# Fitting a minibinder to a DUF6455 protein

How do you grip a surface that is oily and polar at once? Our target, a DUF6455 domain-containing protein from Rhodobacterales, offers a mostly helical site where aromatic and aliphatic side chains lie among amides and charges. A binder must cover the greasy parts while compensating any polar group it takes out of water.

Here is the target: MSDLDMPTQPNLVLGPENDHYWLVQRMAKATGIDLVRAANTDILTQQDWAGIVTHCRGCTWSDGCGRWLDQPDDAQRDLPKPCINRKRLAEIKAELEEL

And here is our starting minibinder, of 94 residues: NNKFEPLTIEDIEDYIRLMEKAKRRGNLALLSFIAGTLLERLKDAGHVSKKIEEAIKLSEEIHSNKGYSREEKAEKSEKLIKLVKEIKKDVEKQ

Modelled complex:
Amino acid sequence: MSDLDMPTQPNLVLGPENDHYWLVQRMAKATGIDLVRAANTDILTQQDWAGIVTHCRGCTWSDGCGRWLDQPDDAQRDLPKPCINRKRLAEIKAELEEL
Amino acid sequence: NNKFEPLTIEDIEDYIRLMEKAKRRGNLALLSFIAGTLLERLKDAGHVSKKIEEAIKLSEEIHSNKGYSREEKAEKSEKLIKLVKEIKKDVEKQ
Repeated sequence: MSDLDMPTQPNLVLGPENDHYWLVQRMAKATGIDLVRAANTDILTQQDWAGIVTHCRGCTWSDGCGRWLDQPDDAQRDLPKPCINRKRLAEIKAELEEL
Repeated sequence: NNKFEPLTIEDIEDYIRLMEKAKRRGNLALLSFIAGTLLERLKDAGHVSKKIEEAIKLSEEIHSNKGYSREEKAEKSEKLIKLVKEIKKDVEKQ
């Protein structure tokens, strides 16, 4: 068995940088996560931010994410399960709530 | 379109301070993220202006991995900070 027998890896091409730059910001806002406050209190580091955007660019749910974000929004929503950043964003939200 | 927390002048000042800190540390990607977050909140608060449209474009150009050198991004970052300070003053007058 050679390297050529390995399963094809999903989605080796990252999505557009500007699209995902705005998707992360829209997701945080829709779910009530103040990432700027997190940065101001050292909960969110430079490396964390870069990682969050890079992970979002690798997401295979980005069209669905856009539609989810486009829904009418009368109240703060829970983080959607398909969001590739769900775990890290939830951790940041929890740390913000402890301040 | 409403946000869960109203945007205040103090909030805008905090964003500016964080952008300046990010610039001093050379973290222009974080600077652009901070600016983008503020600009989304300004739009949701009903602010519409050519200055805001220009700031949005600058934030995208700074964030982009294409077409701009580090020196060019640093210059754009300085322009963006100045422009956000002008936007703050416009908001204060309303």

Every verdict on binding, like every structure, comes from a computed prediction of the interface, not from measurement. At each step we compare a variant with the baseline, the best design so far. Mutations are always in the binder.

## Step 1: F33L

In this binder, F33L is predicted to boost binding greatly. The phenylalanine, on helix 2, lies against the target's Q25, L35, V36 and W49. Leucine keeps all but V36, and elsewhere the binder gains contacts with the target's Q46, V53 and E17. Perhaps the smaller hydrophobic side chain lets the surfaces settle together. We carry F33L forward.

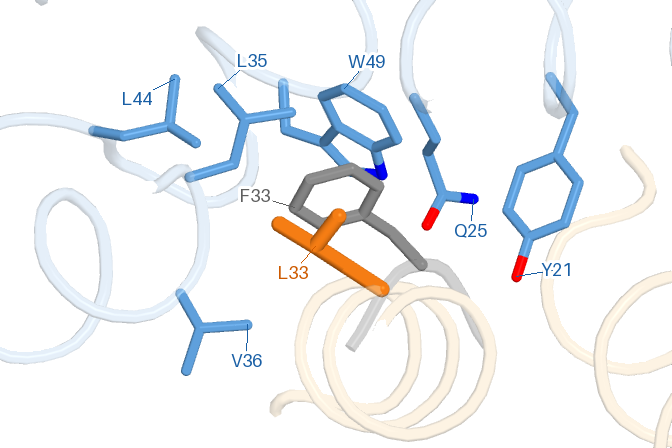
F33L, with the old side chain gray, the new one orange, and target residues Y21, Q25, L35, V36, L44 and W49 blue. Dashes in these pictures mark polar contacts in a single prediction; only those that persist from model to model count as bonds in the text.

## Step 2: L18S+S59Y

With L18S+S59Y, predicted binding is far looser than the baseline's. On helix 1, serine gives up leucine's glancing contact with the target's V36 and N40. On helix 3, tyrosine leans on the target's W22 and hydrogen-bonds to Q25, where serine only skimmed Y21 and W22. But hydrogen bonds to the target's Y21 and N18 disappear. The ring may crowd them out, though either mutation could be responsible.

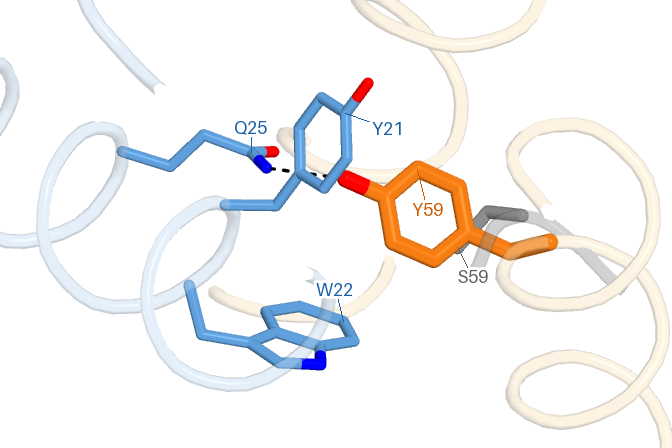
S59Y beside target residues Y21, W22 and Q25.

## Step 3: D44N

In terms of predicted binding, D44N makes the binder inferior to the baseline. The aspartate on helix 2 forms a salt bridge with the target's K29. Asparagine, similar in shape but neutral, hardly engages that lysine, which suggests that the charge matters.

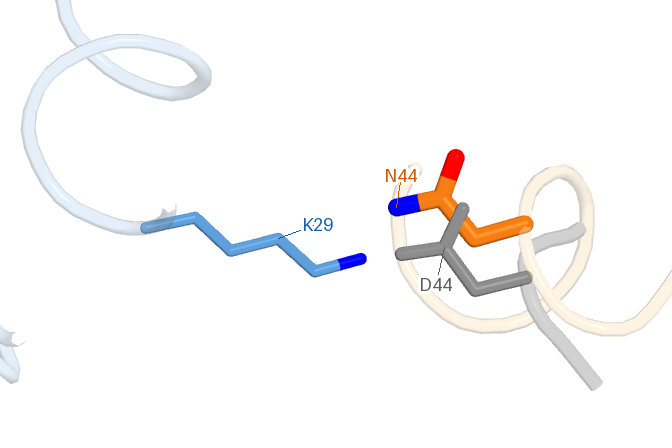
D44N opposite the target's K29.

## Step 4: K66E

The K66E variant is expected to keep the baseline's affinity. This loop lysine has no lasting partner, and glutamate only grazes the target's E17, so the reversed charge probably stays out in water. When variants tie, we keep the baseline.

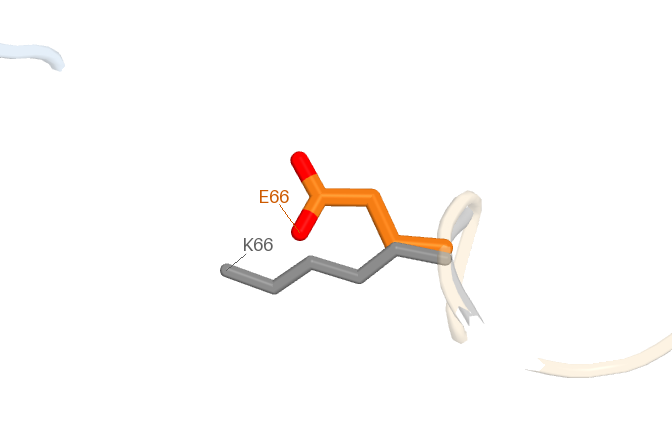
K66E, with no target residue near enough to draw.

## Step 5: L33A

Here L33A sharply reduces predicted binding. Alanine still touches the target's W49, and its backbone hydrogen-bonds to Q25, but leucine's packing against Q25 and L35 is gone. Think back to phenylalanine: this spot seems to have a preferred size, which a ring exceeds and a methyl group cannot fill.

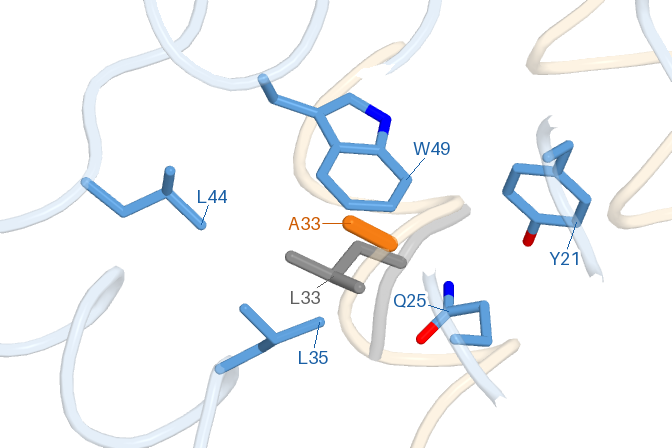
L33A among target residues Y21, Q25, L35, L44 and W49.

## Step 6: F4K+E60H

F4K+E60H gives a binder computed to be far looser than the baseline. Beforehand, the binder's loop residue F4 rests on the target's D74, while E60, on helix 3, hydrogen-bonds to the target's N18 and W22. The variant cannot be placed reliably on the target, so we have no new contacts to read, and this pair alone cannot tell us which mutation is at fault.

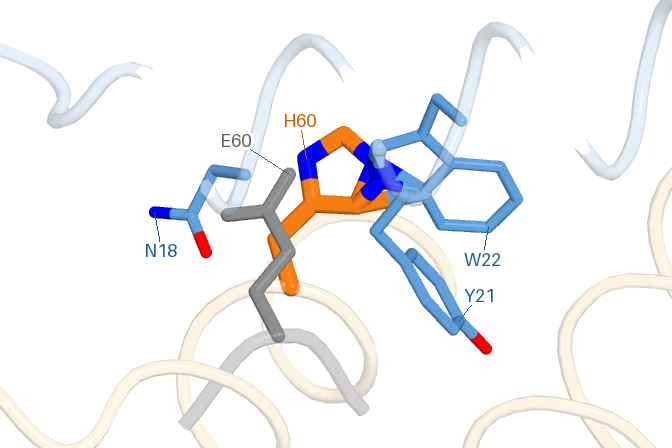
E60H with target residues N18, Y21 and W22.

## Step 7: K21R

As for modelled binding, K21R leaves us on par with the baseline. The lysine on helix 1 just brushes the target's N40, and arginine makes a hydrogen bond to it. That bond may simply replace one with water, for little net gain.

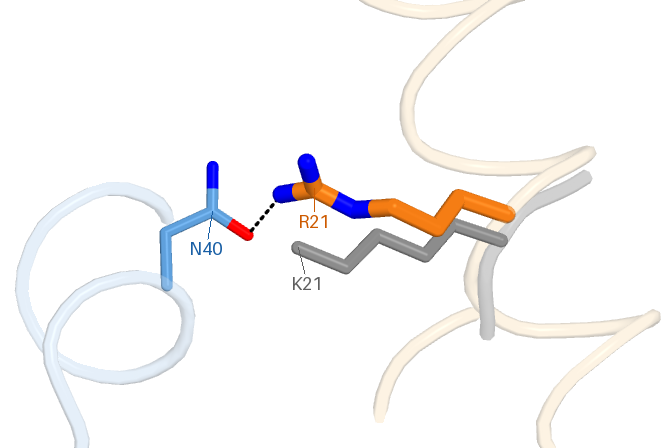
K21R near the target's N40.

## Step 8: E60H

The E60H variant is predicted to lose a great deal of affinity. Again no trustworthy complex emerges, so this mutation is enough to account for step 6. Glutamate fits against the target's N18, Y21 and W22, and its carboxylate can accept hydrogen bonds from the amide and the indole together. Histidine, bulkier and mostly neutral, presumably cannot reproduce that arrangement.

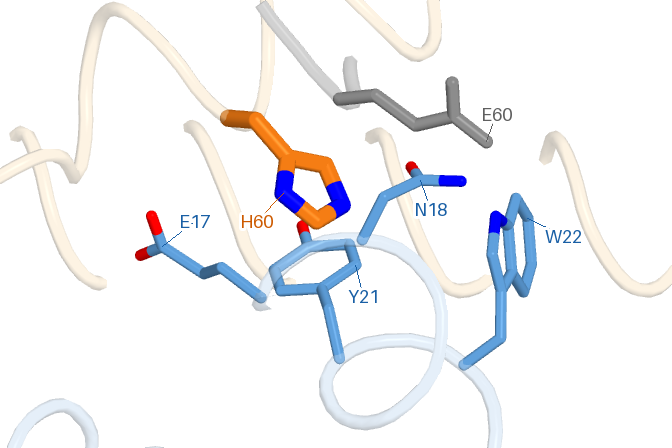
E60H facing target residues E17, N18, Y21 and W22.

## Step 9: L33V

In this binder, L33V does not appreciably alter predicted binding. Valine keeps the target's L35 and W49 as neighbours and trades Q25 for V36. That fits the idea that a medium-sized aliphatic group suits this patch. We stay with leucine.

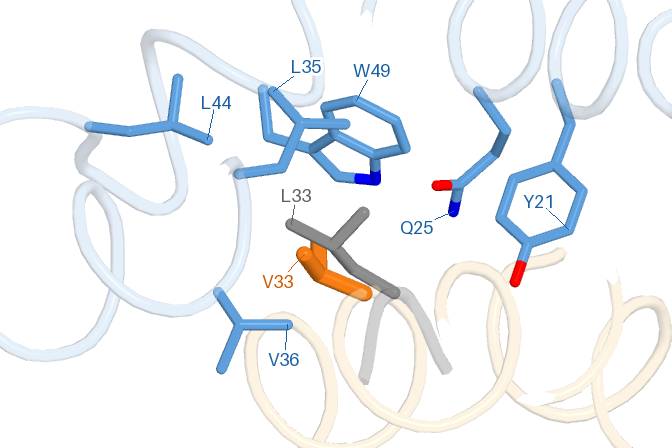
L33V among target residues Y21, Q25, L35, V36, L44 and W49.

## Step 10: N27R

With N27R, the prediction is a tighter binder than the baseline. The loop asparagine sits against the target's Q46, whereas arginine reaches D42 and forms a salt bridge. Meanwhile the binder's L28 backbone bonds to the target's Q46, and the binder's L18 and K21 engage the target's N40. The benefit could come from the positive charge, these adjustments, or both. N27R joins the baseline.

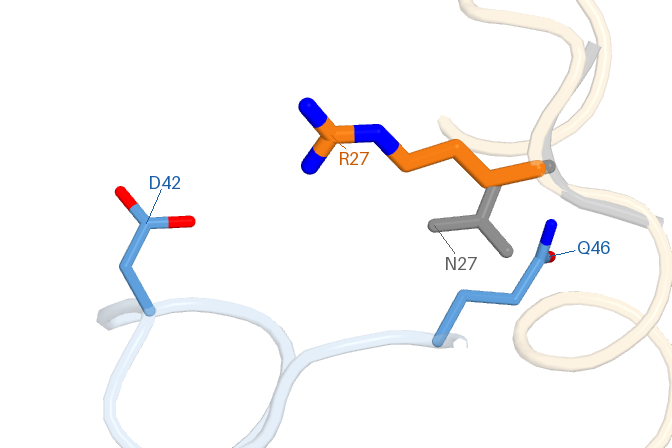
N27R with target residues D42 and Q46.

## Step 11: R27K+S64D

In terms of computed binding, R27K+S64D is level with the baseline. Lysine lies against the target's Q46 and no longer bridges to D42. In another binder loop, aspartate replaces serine's hydrogen bond to the target's E17 with a close approach of like charges, although the binder's H63 now bonds to E17. The contacts do not readily explain the tie, but they suggest that the D42 bridge itself is dispensable.

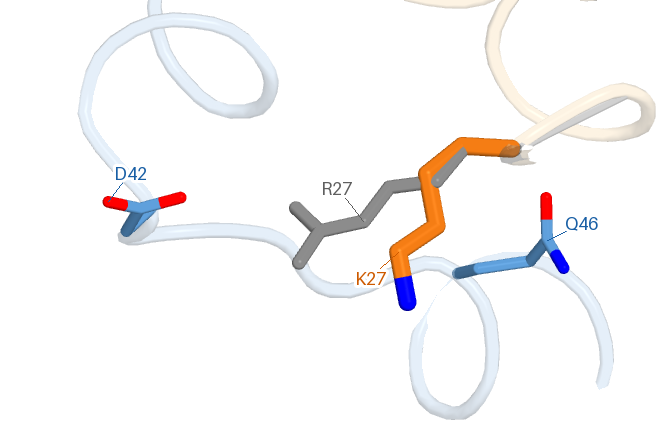
R27K with target residues D42 and Q46.

## Step 12: E40M+H63F

The E40M+H63F variant is expected to gain affinity. On helix 2, glutamate touches the target's W22, while methionine instead lies along Q25, R26 and K29, polar residues whose carbon stems offer a greasy surface. On helix 3, phenylalanine keeps histidine's contacts with the target's E17, Y21 and V53 and adds W49 and A50. Both plausibly bury more nonpolar surface, but we cannot divide the credit. We carry both forward.

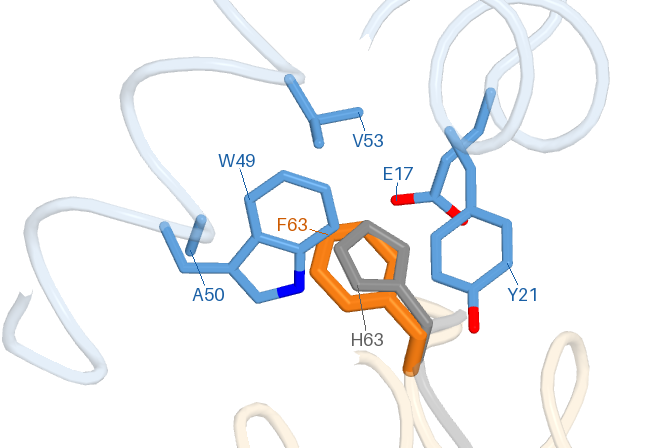
H63F among target residues E17, Y21, W49, A50 and V53.

## Step 13: S32K

In this binder, S32K reduces predicted binding. The serine on helix 2 hydrogen-bonds to the target's Y21 through both backbone and side chain. Lysine keeps the backbone bond, lies along that ring and reaches the target's N18, but the hydroxyl's bond is lost, as are contacts elsewhere with the target's A39, N40 and D74. The long side chain may nudge the binder out of position.

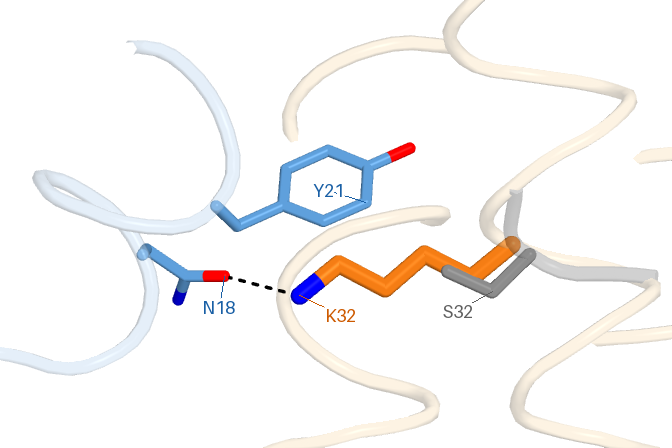
S32K beside target residues N18 and Y21.

## Step 14: F4N

F4N is modelled to bind about as tightly as the baseline. The phenylalanine covers the target's loop residues D73, D74 and A75, and asparagine finds no stable contact. Apparently this meeting of loops contributes little, a reminder that touching need not mean holding.

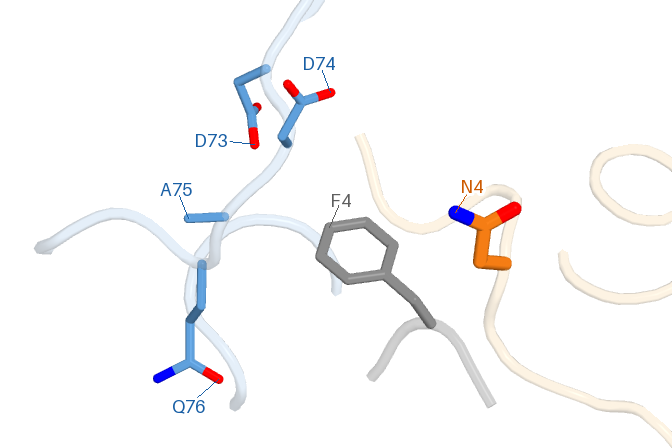
F4N near target residues D73, D74, A75 and Q76.

## Step 15: L33I+G36S

For binding the target, L33I+G36S is predicted to be far inferior to the baseline. Isoleucine retains the target's L35 and W49 but loses Q25. One turn along helix 2, glycine lies lightly against the target's Y21, W22 and Q25, while serine presses on both rings and hydrogen-bonds to Y21. Elsewhere, bonds to the target's N40 and Q46 drop out. Since valine is tolerated at binder position 33, crowding at 36 is a reasonable suspect, but neither mutation is tested alone.

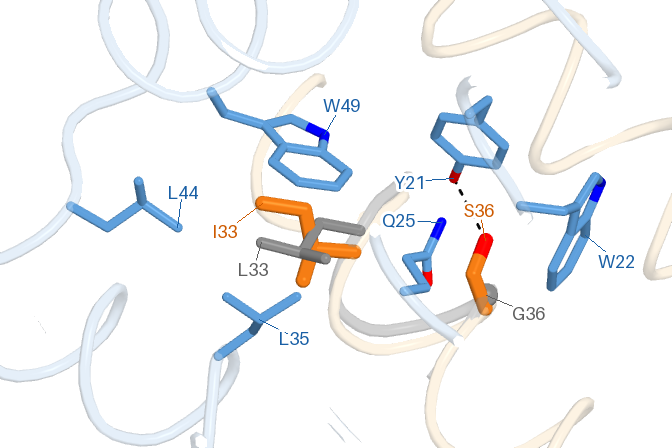
L33I+G36S with target residues Y21, W22, Q25, L35, L44 and W49.

## Step 16: A29L

The A29L variant is predicted to retain the baseline's affinity. Both residues, early in helix 2, touch the target's Q46 and make backbone hydrogen bonds with Q46 and W49. The main chain seems to do the work here, and the extra carbons find no new partner.

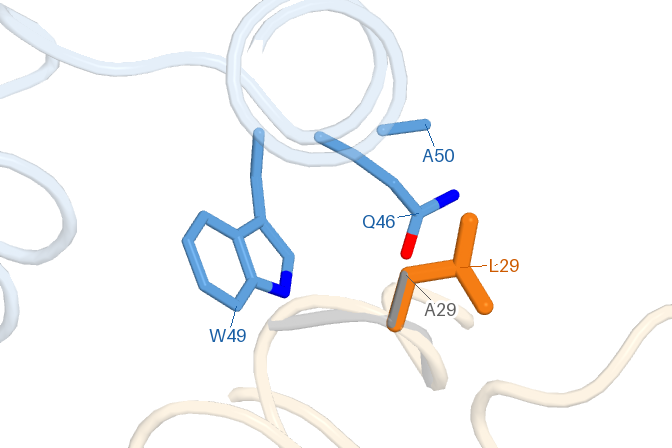
A29L beside target residues Q46, W49 and A50.

## Step 17: I56L

I56L leaves computed binding essentially unchanged. From helix 3, either isomer rests against the target's W22, so the exact branching appears unimportant.

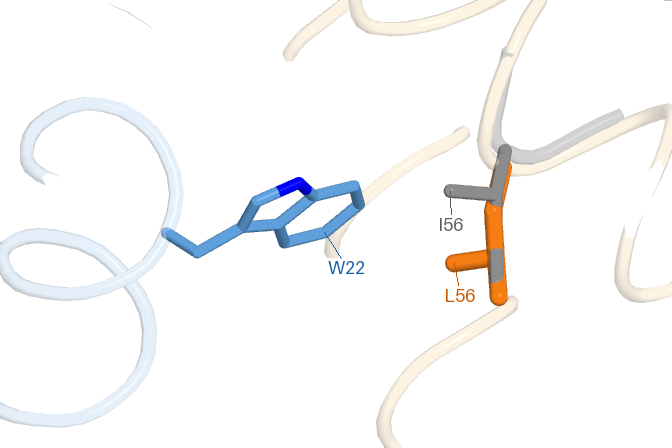
I56L next to the target's W22.

## Step 18: F4L

With F4L, the expected binding matches the baseline's. Leucine only skims the target's D73 and D74, where phenylalanine covers both along with A75. As with asparagine, loosening this contact seems to cost little.

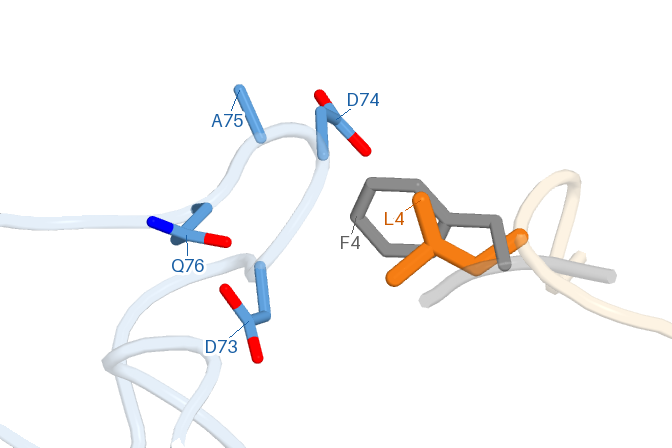
F4L near target residues D73, D74, A75 and Q76.

## What this target wants

The best design of the series carries N27R+F33L+E40M+H63F and is predicted to bind far better than the start, with a confidently modelled interface.

Here is its sequence: NNKFEPLTIEDIEDYIRLMEKAKRRGRLALLSLIAGTLLMRLKDAGHVSKKIEEAIKLSEEIFSNKGYSREEKAEKSEKLIKLVKEIKKDVEKQ

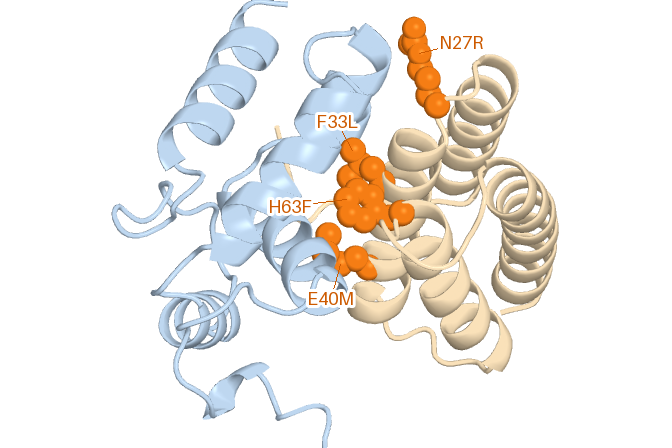
The final complex, with the target pale blue, the binder pale orange, and side chains that differ from the start as orange spheres.

The predictions favor an interface carried by binder helices 2 and 3. Position 33 wants a medium aliphatic side chain, leucine or valine, against the target's L35 and W49. Position 60 wants glutamate to hydrogen-bond with the target's N18 and W22. Methionine at 40 and phenylalanine at 63 are favored as a pair. Around these, the predictions prefer serine at 32, aspartate at 44 facing the target's K29, and probably a positive charge at 27.

They disfavor phenylalanine or alanine at binder position 33, histidine at 60, lysine at 32 and neutral asparagine at 44. Added bulk at 36 or 59, beside the target's Y21 and W22, also looks risky, though that evidence comes from paired mutations. Binder positions 4, 21, 29, 56 and 66 tolerate the single changes tried, so that is where you appear to have the most freedom.